The target is a pyruvate/ketoisovalerate oxidoreductase catalytic domain-containing protein from Bacteria candidate phyla.

Target sequence: MKNKDFNLIVAGVGGQGLVTLLNLVSEAAFSEGLDFKTSELHGLSQRGGSVSVFIRFGKEIFSPIVPKAKANLVIALEEQEALLALEFSSQETIFIINKFQIPTLAENLSSKQIENVLERYKRRSCFLPASDICQKEFSNNVVAGVFLLGYCLGKGLLPLEKKSFEKAIELVLPQKHQALNLKAFELGVASSQKTYVLCNFNPLW

Starting binder sequence: SEEAKKALFKEYSEDLAAKIKIFTEQYKEALAKIDPGDGDALKRAFDSFVSRIKFVVELDVQYYEADLAALN

This is the structural model for those sequences.
């Protein structure tokens, strides 16, 4: 493990399983002997229901607060929510964005509009249809977040071991949900070797 | 059915209790290896234990509520 803190932001809407991702990453980090701190942010957007979780892990983490411009990875479970993470991001940050929307009564942004904003700020982003893939494979799009964790891991974007996530799934998830989530995670890892993402940069993966 | 709802609650309650027991045993093992004079290590172990309990309780409740709604 590098001698550097890793700052992860997961942005989405309530009910999309953000707490699941928070728990899996924290437990994986803990099982590798790393320190971790977390925080949650609710309801700051006009759309309502917005939830962001912040996970920091490393040798010693002194604060749950992700510093401005210090996010390493942003996972957006609902693509419009990605923009809430901009202030925590820099040109070093990678945005992995689920091409999925939960419509609101307010104005809804297209994937193209979201991509244009991220490009204006020179942010590196990739869009992929994780919810659609999970719906097709499992008749269940709520596991899209766990699929994305596997995808990020397989792309080398998360400095944690695959076995640590497998152990975390078996340890923290309710027993009846472990098999499906493990399948979603493994599909994410396998899918990281395929070229069906839309990136605004040339990934060296 | 009321029998299905009762069985669901029992299943989640037992799952949670088992996890709390595991985390508690791991915390006791960690304490046994920490120098009693190392206050920073003791605090980190306690904070990790509390966080892991909080997380699994929160997750268990969310899954239980989702499964319960699916029964209705």
């Amino acid at each position: 493990m590098k001698n550097k803190d890793f700052n992860l932001i997961v942005a989405g809407v309530g009910g999309q399983g953000l707490v699941t991702l928070l728990n899996l990453v924290s437990e994986a980090a803990f099982s590798e002997g790393l320190d971790f701190k977390t925080s949650e942010l609710h309801g700051l957007s006009q759309r309502g229901g917005s939830v962001s979780v912040f996970i920091r892990f490393g040798k010693e983490i002194f604060s749950p607060i992700v510093p401005k411009a210090k996010a390493n990875l942003v996972i957006a479970l609902e693509e419009q929510e990605a923009l809430l993470a901009l202030e925590f991001s820099s040109q070093e940050t990678i945005f992995i964005i689920n091409k999925f929307q939960i419509p609101t009564l307010a104005e809804n942004l297209s994937s193209k509009q979201i991509e244009n904003v991220l490009e204006r700020y020179k942010r590196r982003s990739c869009f992929l249809p994780a919810s659609d893939i999970c719906q097709k494979e499992f008749s269940n799009n709520v596991v899209a977040g766990v699929f994305l964790l596997g995808y990020c891991l397989g792309k080398g974007l998360l400095p944690l071991e695959k076995k640590s996530f497998e152990k975390a799934i078996e340890l923290v998830l309710p027993q009846k949900h472990q098999a499906l989530n493990l399948k979603a995670f493994e599909l994410g890892v396998a899918s990281s070797q395929k070229t069906y993402v839309l990136c605004n940069f040339n990934p060296l993966w | 059915s009321e029998e299905a709802k009762k069985a669901l609650f029992k299943e989640y309650s037992e799952d949670l209790a088992a996890k709390i027991k595991i985390f508690t045993e791991q915390y006791k093992e960690a304490l046994a290896k920490i120098d009693p004079g190392d206050g920073d290590a003791l605090k980190r172990a306690f904070d990790s234990f509390v966080s892991r309990i909080k997380f699994v309780v929160e997750l268990d409740v969310q899954y239980y509520e989702a499964d319960l709604a699916a029964l209705n």

All structures and outcomes described here were computed, and none has been tested experimentally.

The first round made Arg52Trp in the binder's second helix, and predicted binding was greatly reduced. Arg52 had formed a salt bridge with the target's Glu27 and rested against its Phe30. With tryptophan, which is bulky and uncharged, the binder could not be placed reliably, so the starting sequence remained the working design.

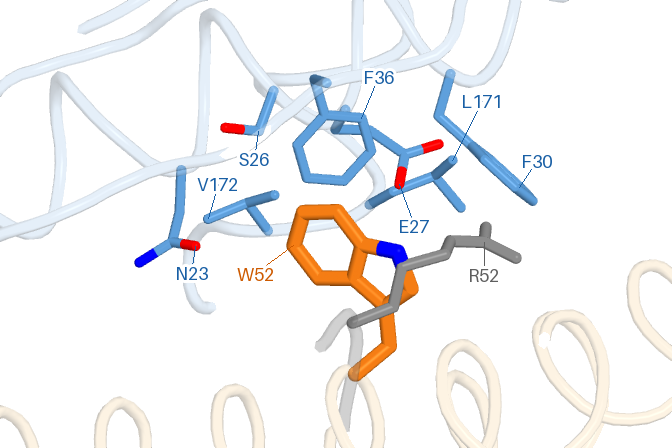
Arg52Trp near the target's Glu27 and Phe30, with the old side chain in gray, the new one in orange and target residues in blue. Each close-up shows one of several predicted models, with close polar atoms joined by dashes; only those that persist from model to model count as bonds in the text.

Arg52Met, in round two, also brought a large predicted loss and was dropped. Again no dependable binding arrangement emerged. Methionine is long and flexible like arginine but cannot pair with the target's Glu27, which suggested that the missing charge mattered more than tryptophan's bulk.

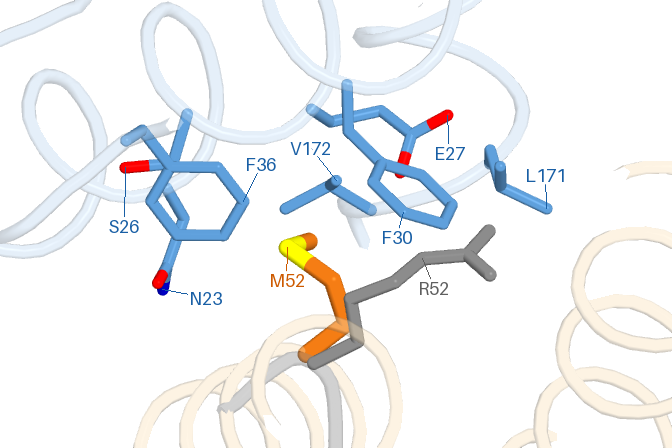
Arg52Met beside the target's Glu27, Phe30 and Phe36.

Round three combined Glu58Ser + Gln62Glu in the second helix and was favored by the calculation. Both original residues had leaned on the target's Val19, whereas their replacements only grazed it. Serine removed a negative charge near the target's Glu40, though the contacts did not establish this as the cause, and neither mutation could be credited alone. Elsewhere, binder Asp15 gained contact with target Pro174, and binder Tyr63 lost contact with target Leu173. The pair entered the working design.

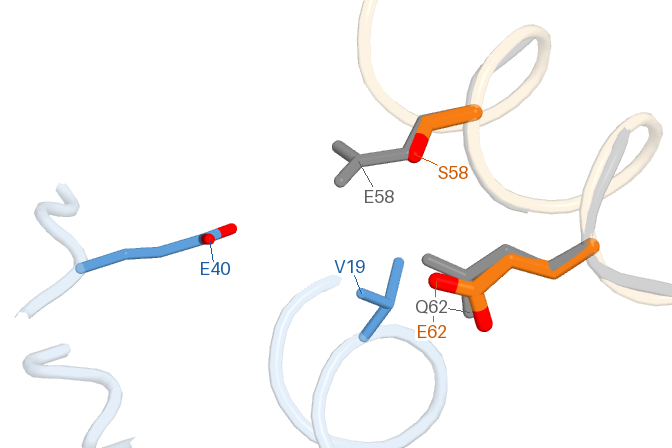
Glu58Ser + Gln62Glu with the target's Val19 and Glu40.

Asp15Asn + Asp67Gly, one mutation in each helix, was strongly disfavored in round four. Asp15 had touched the target's Pro174 and hydrogen-bonded to its Gln175 backbone, while Asp67 had made a salt bridge with target Lys176 and a hydrogen bond to His177. The variant had no trustworthy placement and was discarded. It lost two charges and gained a glycine, which can loosen a helix, but these effects could not be separated.

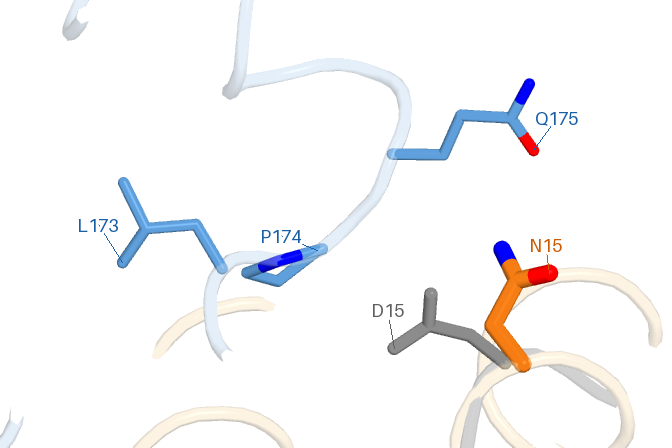
Asp15Asn, overlaid on the earlier design's pose, near the target's Leu173, Pro174 and Gln175.

Round five's Asp60Phe, in the second helix, was expected to enhance affinity. The aspartate had scarcely reached the target's Val172 and Pro174, whereas the phenylalanine lay against Leu173 and Pro174. Covering this nonpolar patch with a ring probably outweighed the contacts lost elsewhere: binder Asp15 with target Pro174, binder Phe55 with target Asn23, and a hydrogen bond from binder Lys19 to the target's Val172 backbone. Phe60 was carried forward.

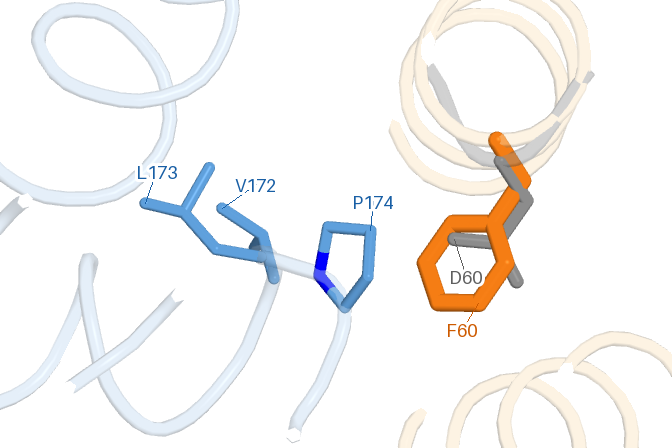
Asp60Phe against the target's Val172, Leu173 and Pro174.

With Phe55Asn in round six, predicted binding improved. This second-helix phenylalanine had contacted the target's Leu22, Ser26, Phe36 and Thr38. Asparagine kept the Leu22 contact and a backbone hydrogen bond to target Asn23, and added a hydrogen bond to Thr38. Binder Phe23 also reached target Val172, binder Arg52 settled against target Glu27, and binder Tyr63 gained a hydrogen bond to target Asn181. The smaller, polar residue may have suited this partly polar site and let the helices seat better. Asn55 joined the working design.

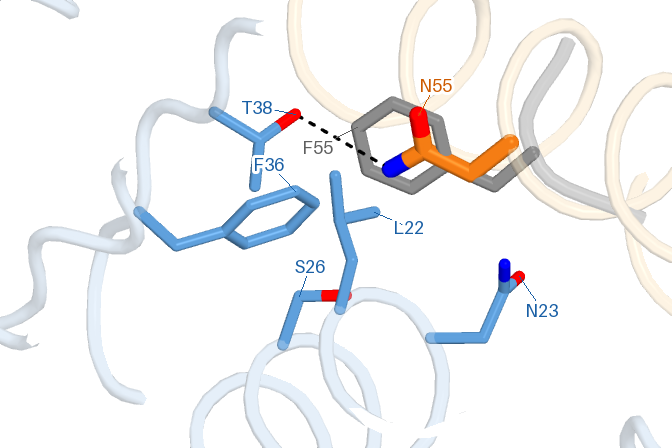
Phe55Asn among the target's Leu22, Asn23, Ser26, Phe36 and Thr38.

Round seven, Lys19Arg + Glu62Ala, left predicted binding unchanged. In the first helix, Lys19 had lain along the target's Val172 and Leu173 and hydrogen-bonded to the Leu173 backbone; arginine bonded to the backbone of Glu170 and Leu171 instead. Ala62 gave up the glutamate's contact with target Val19. The new bonds may simply have replaced the old contacts, and neither mutation was kept.

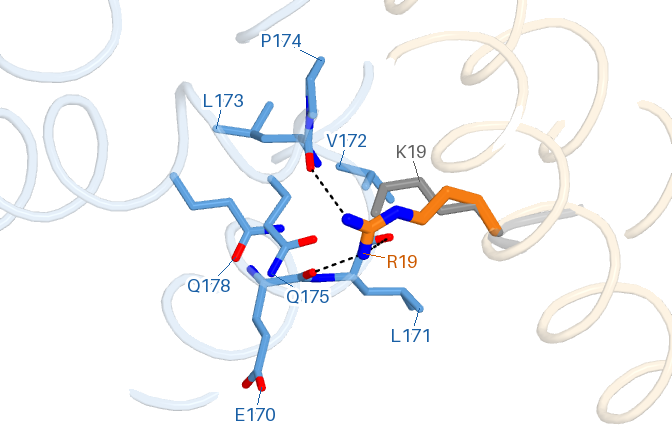
Lys19Arg alongside the target's Glu170, Leu171, Val172 and Leu173.

The calculation was indifferent to Val56Asn in round eight. Both residues kept the second helix's backbone hydrogen bond to target Asn23, but asparagine exchanged valine's nonpolar contact with target Val172 for a hydrogen bond to that residue's backbone. The trade appeared even, and Val56 stayed.

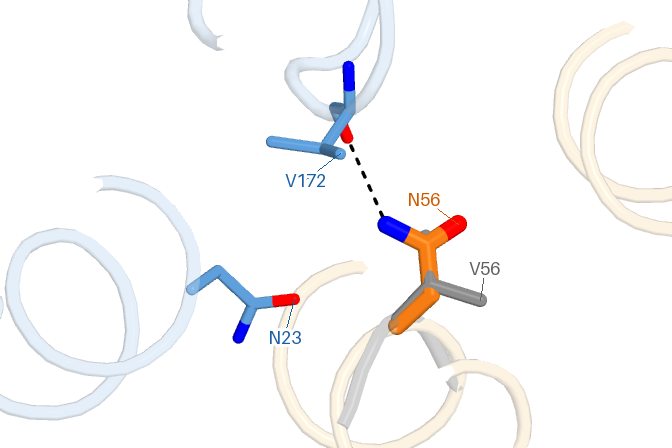
Val56Asn with the target's Asn23 and Val172.

Ser58Val produced neither a predicted gain nor a loss in round nine. Serine had only brushed the target's Val19 and Glu40, while valine made fuller contact with Val19. Binder Tyr63, however, lost its hydrogen bond to target Asn181. Extra nonpolar contact here seemed to offer little, and serine was retained.

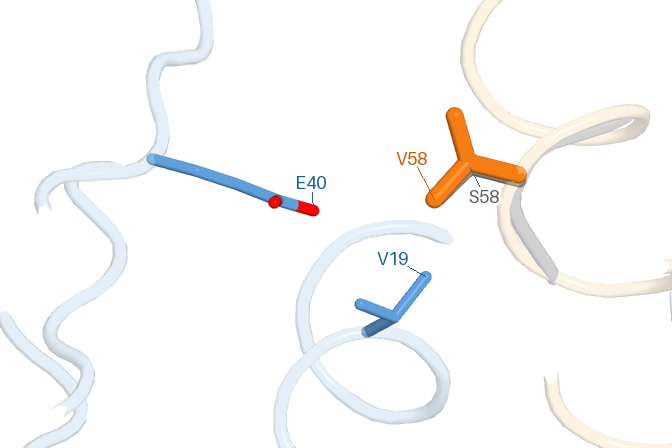
Ser58Val near the target's Val19 and Glu40.

In round ten, Arg52Tyr was expected to reduce affinity sharply and was not adopted. Tyrosine still touched and hydrogen-bonded to the target's Glu27, but lacked arginine's salt bridge and its contacts with target Phe30 and Phe36. Binder Ser48 and Ser51 also came away from those two rings, and binder Tyr63 lost its bond to target Asn181. A neutral hydrogen bond was apparently no substitute for arginine's charge and fit.

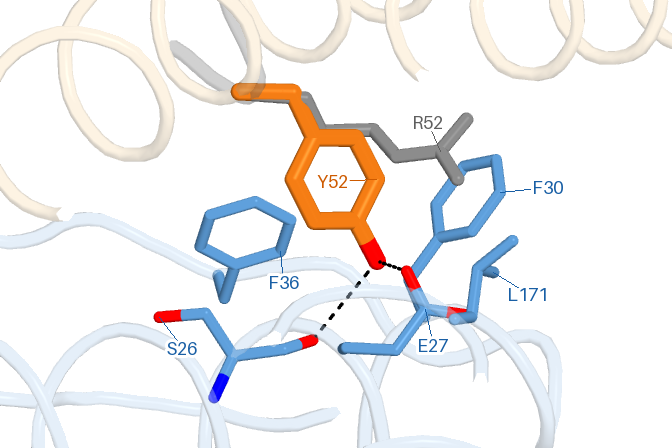
Arg52Tyr beside the target's Glu27, Phe30 and Phe36.

Predicted binding was unchanged by round eleven's Phe23Ile, in the binder's first helix. The phenylalanine had rested on the target's Leu171 and Val172, while the shorter isoleucine made no lasting contact. The ring therefore seemed to contribute little, although it remained in the working design.

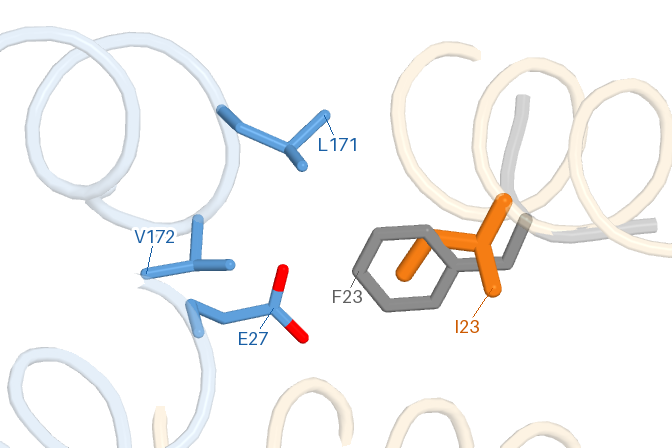
Phe23Ile near the target's Glu27, Leu171 and Val172.

Round twelve tried Phe23Tyr in the binder, with no clear predicted effect. Tyrosine replaced the nonpolar contacts with a hydrogen bond to the target's Leu171 backbone. Binder Arg52 lost some contact with target Glu27 but kept the salt bridge, and binder Tyr63 lost its bond to target Asn181. The position looked tolerant, and phenylalanine was again retained.

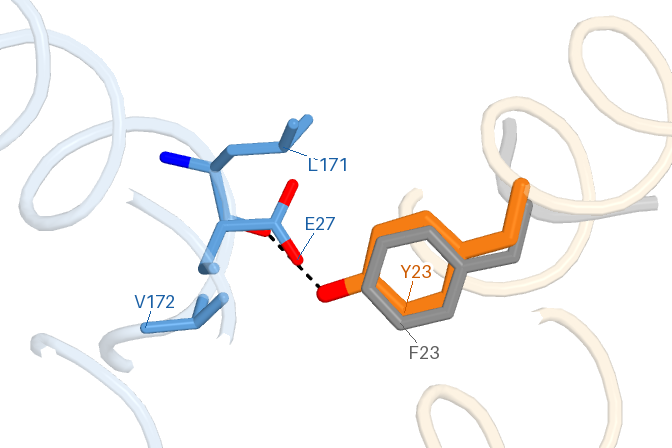
Phe23Tyr near the target's Glu27, Leu171 and Val172.

Arg52Tyr + Phe60Tyr gave a large predicted loss in round thirteen and was set aside. Tyr52 hydrogen-bonded to the target's Glu27 and touched its Phe36, but the salt bridge and Phe30 contact were gone, as were the contacts of binder Ser48 and Ser51 with those rings. Tyr60 kept target Pro174, while both it and binder Lys19 lost target Leu173. Since Arg52Tyr alone had been strongly disfavored, the result said little about tyrosine at position 60.

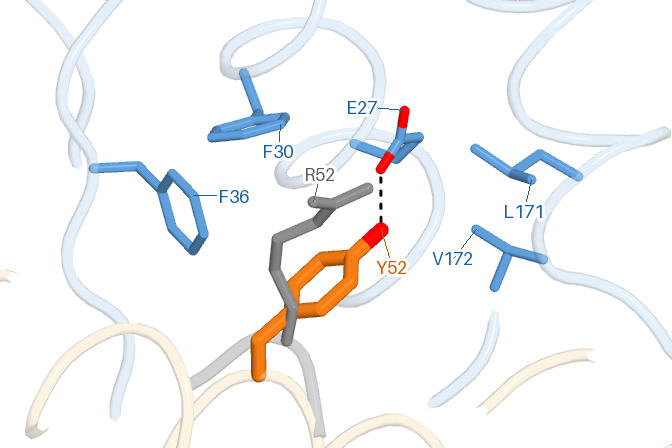
Arg52Tyr with the target's Glu27, Phe30 and Phe36.

Ser58Glu restored the starting residue in round fourteen and left predicted affinity about the same. Glutamate regained fuller contact with the target's Val19 and again sat near its like-charged Glu40. Any repulsion was apparently minor or offset, which cautioned against attributing round three's predicted gain to charge removal. Ser58 stayed.

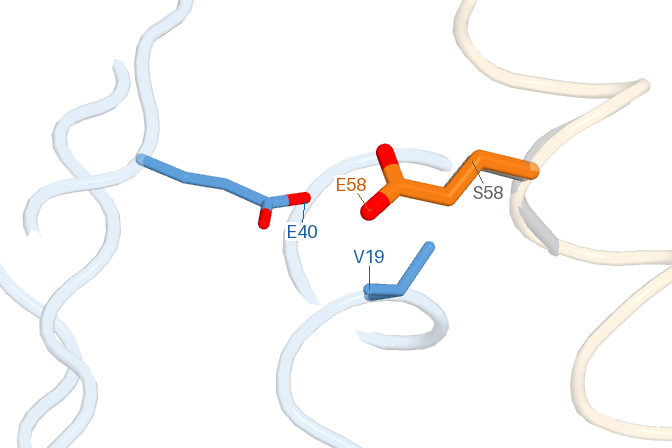
Ser58Glu with the target's Val19 and Glu40.

Round fifteen's Glu62Gln + Tyr63Ser was neither favored nor disfavored by the calculation. Glutamine touched the target's Val19 as glutamate had. Serine gave up tyrosine's hydrogen bonds to target Thr20 and Asn181 and its contact with His177, and only skimmed Pro174. Binder Leu59 shifted from target Val172 to Pro174. The contacts did not explain why losing so much cost so little, and the pair was not kept.

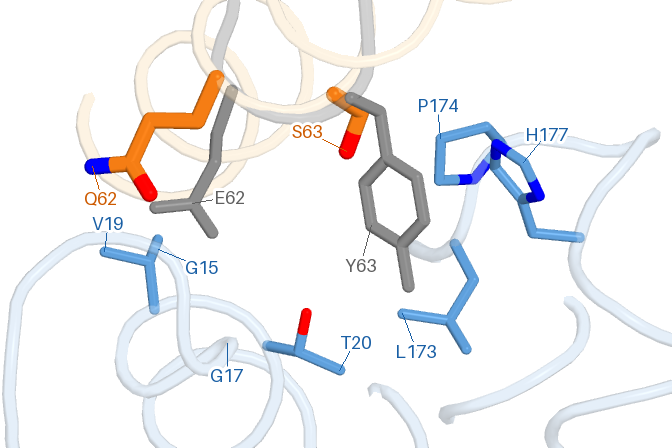
Glu62Gln + Tyr63Ser near the target's Val19, Thr20, Pro174 and His177.

Asp67Gln, in round sixteen, made no appreciable difference to predicted binding. Glutamine lost the salt bridge to target Lys176 and the hydrogen bond to target His177, though it still lay against the histidine. Asp67 was retained, but its charge looked dispensable, perhaps because binder Glu11 also paired with Lys176.

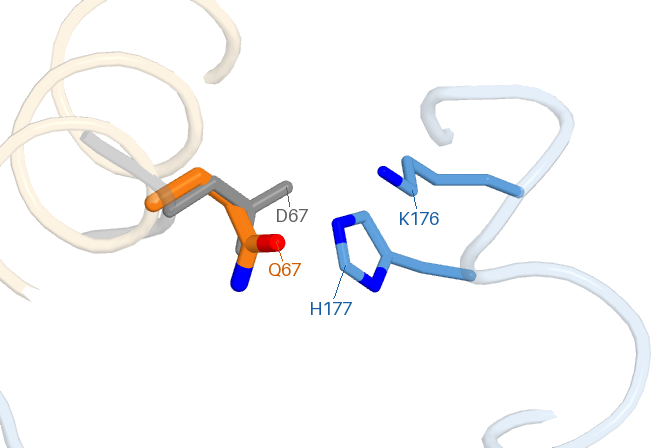
Asp67Gln beside the target's Lys176 and His177.

Round seventeen made Asp15Glu, and predicted binding held level. Glutamate preserved the hydrogen bond to the target's Gln175 backbone but lost the other contact with that residue. Binder Lys19 moved away from target Leu173 and bonded to the Leu171 backbone, and binder Phe23 lost target Val172. Either acid seemed adequate, and aspartate was kept.

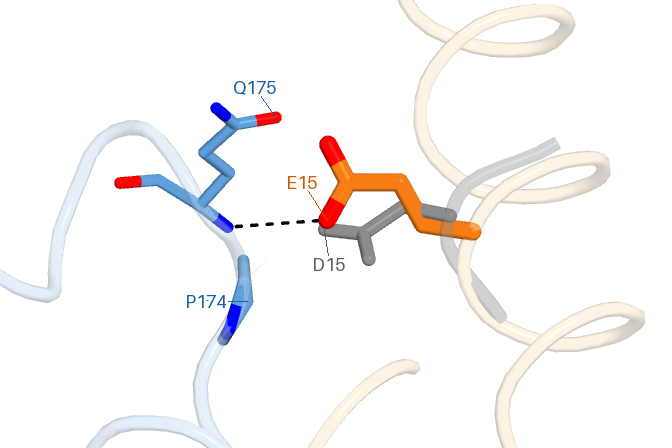
Asp15Glu near the target's Pro174 and Gln175.

The best design was the one reached in round six, carrying Phe55Asn + Glu58Ser + Asp60Phe + Gln62Glu. It showed a large predicted gain over the start and a confidently modelled interface.

Final binder sequence: SEEAKKALFKEYSEDLAAKIKIFTEQYKEALAKIDPGDGDALKRAFDSFVSRIKNVVSLFVEYYEADLAALN

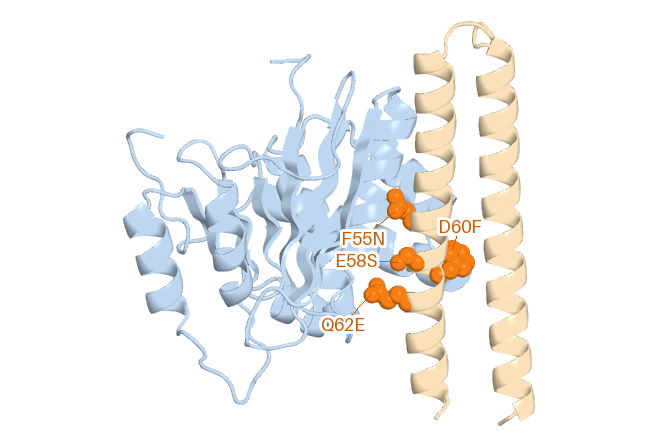
The final complex, with the target in pale blue, the binder in pale orange and side chains that differ from the start as orange spheres.

Above all, the predictions favored arginine at binder position 52, pairing with the target's Glu27 beside Phe30 and Phe36. They also favored a nonpolar ring at 60 over target Leu173 and Pro174, and a small polar residue at 55 that could hydrogen-bond to target Thr38. Binder Leu59, touching target Val19, Thr20, Asn23, Val172 and Leu173, was central to the modelled interface but never varied. The same lack of testing applied to binder Tyr12 and to the salt bridges from binder Glu11 to target Lys176 and binder Arg44 to target Glu60.

Binder positions 23, 56 and 58 tolerated the alternatives tried, as did 15 with glutamate and 67 with glutamine, while 19, 62 and 63 were varied only in pairs. The predictions argued against uncharged residues at 52, and against combining asparagine at 15 with glycine at 67.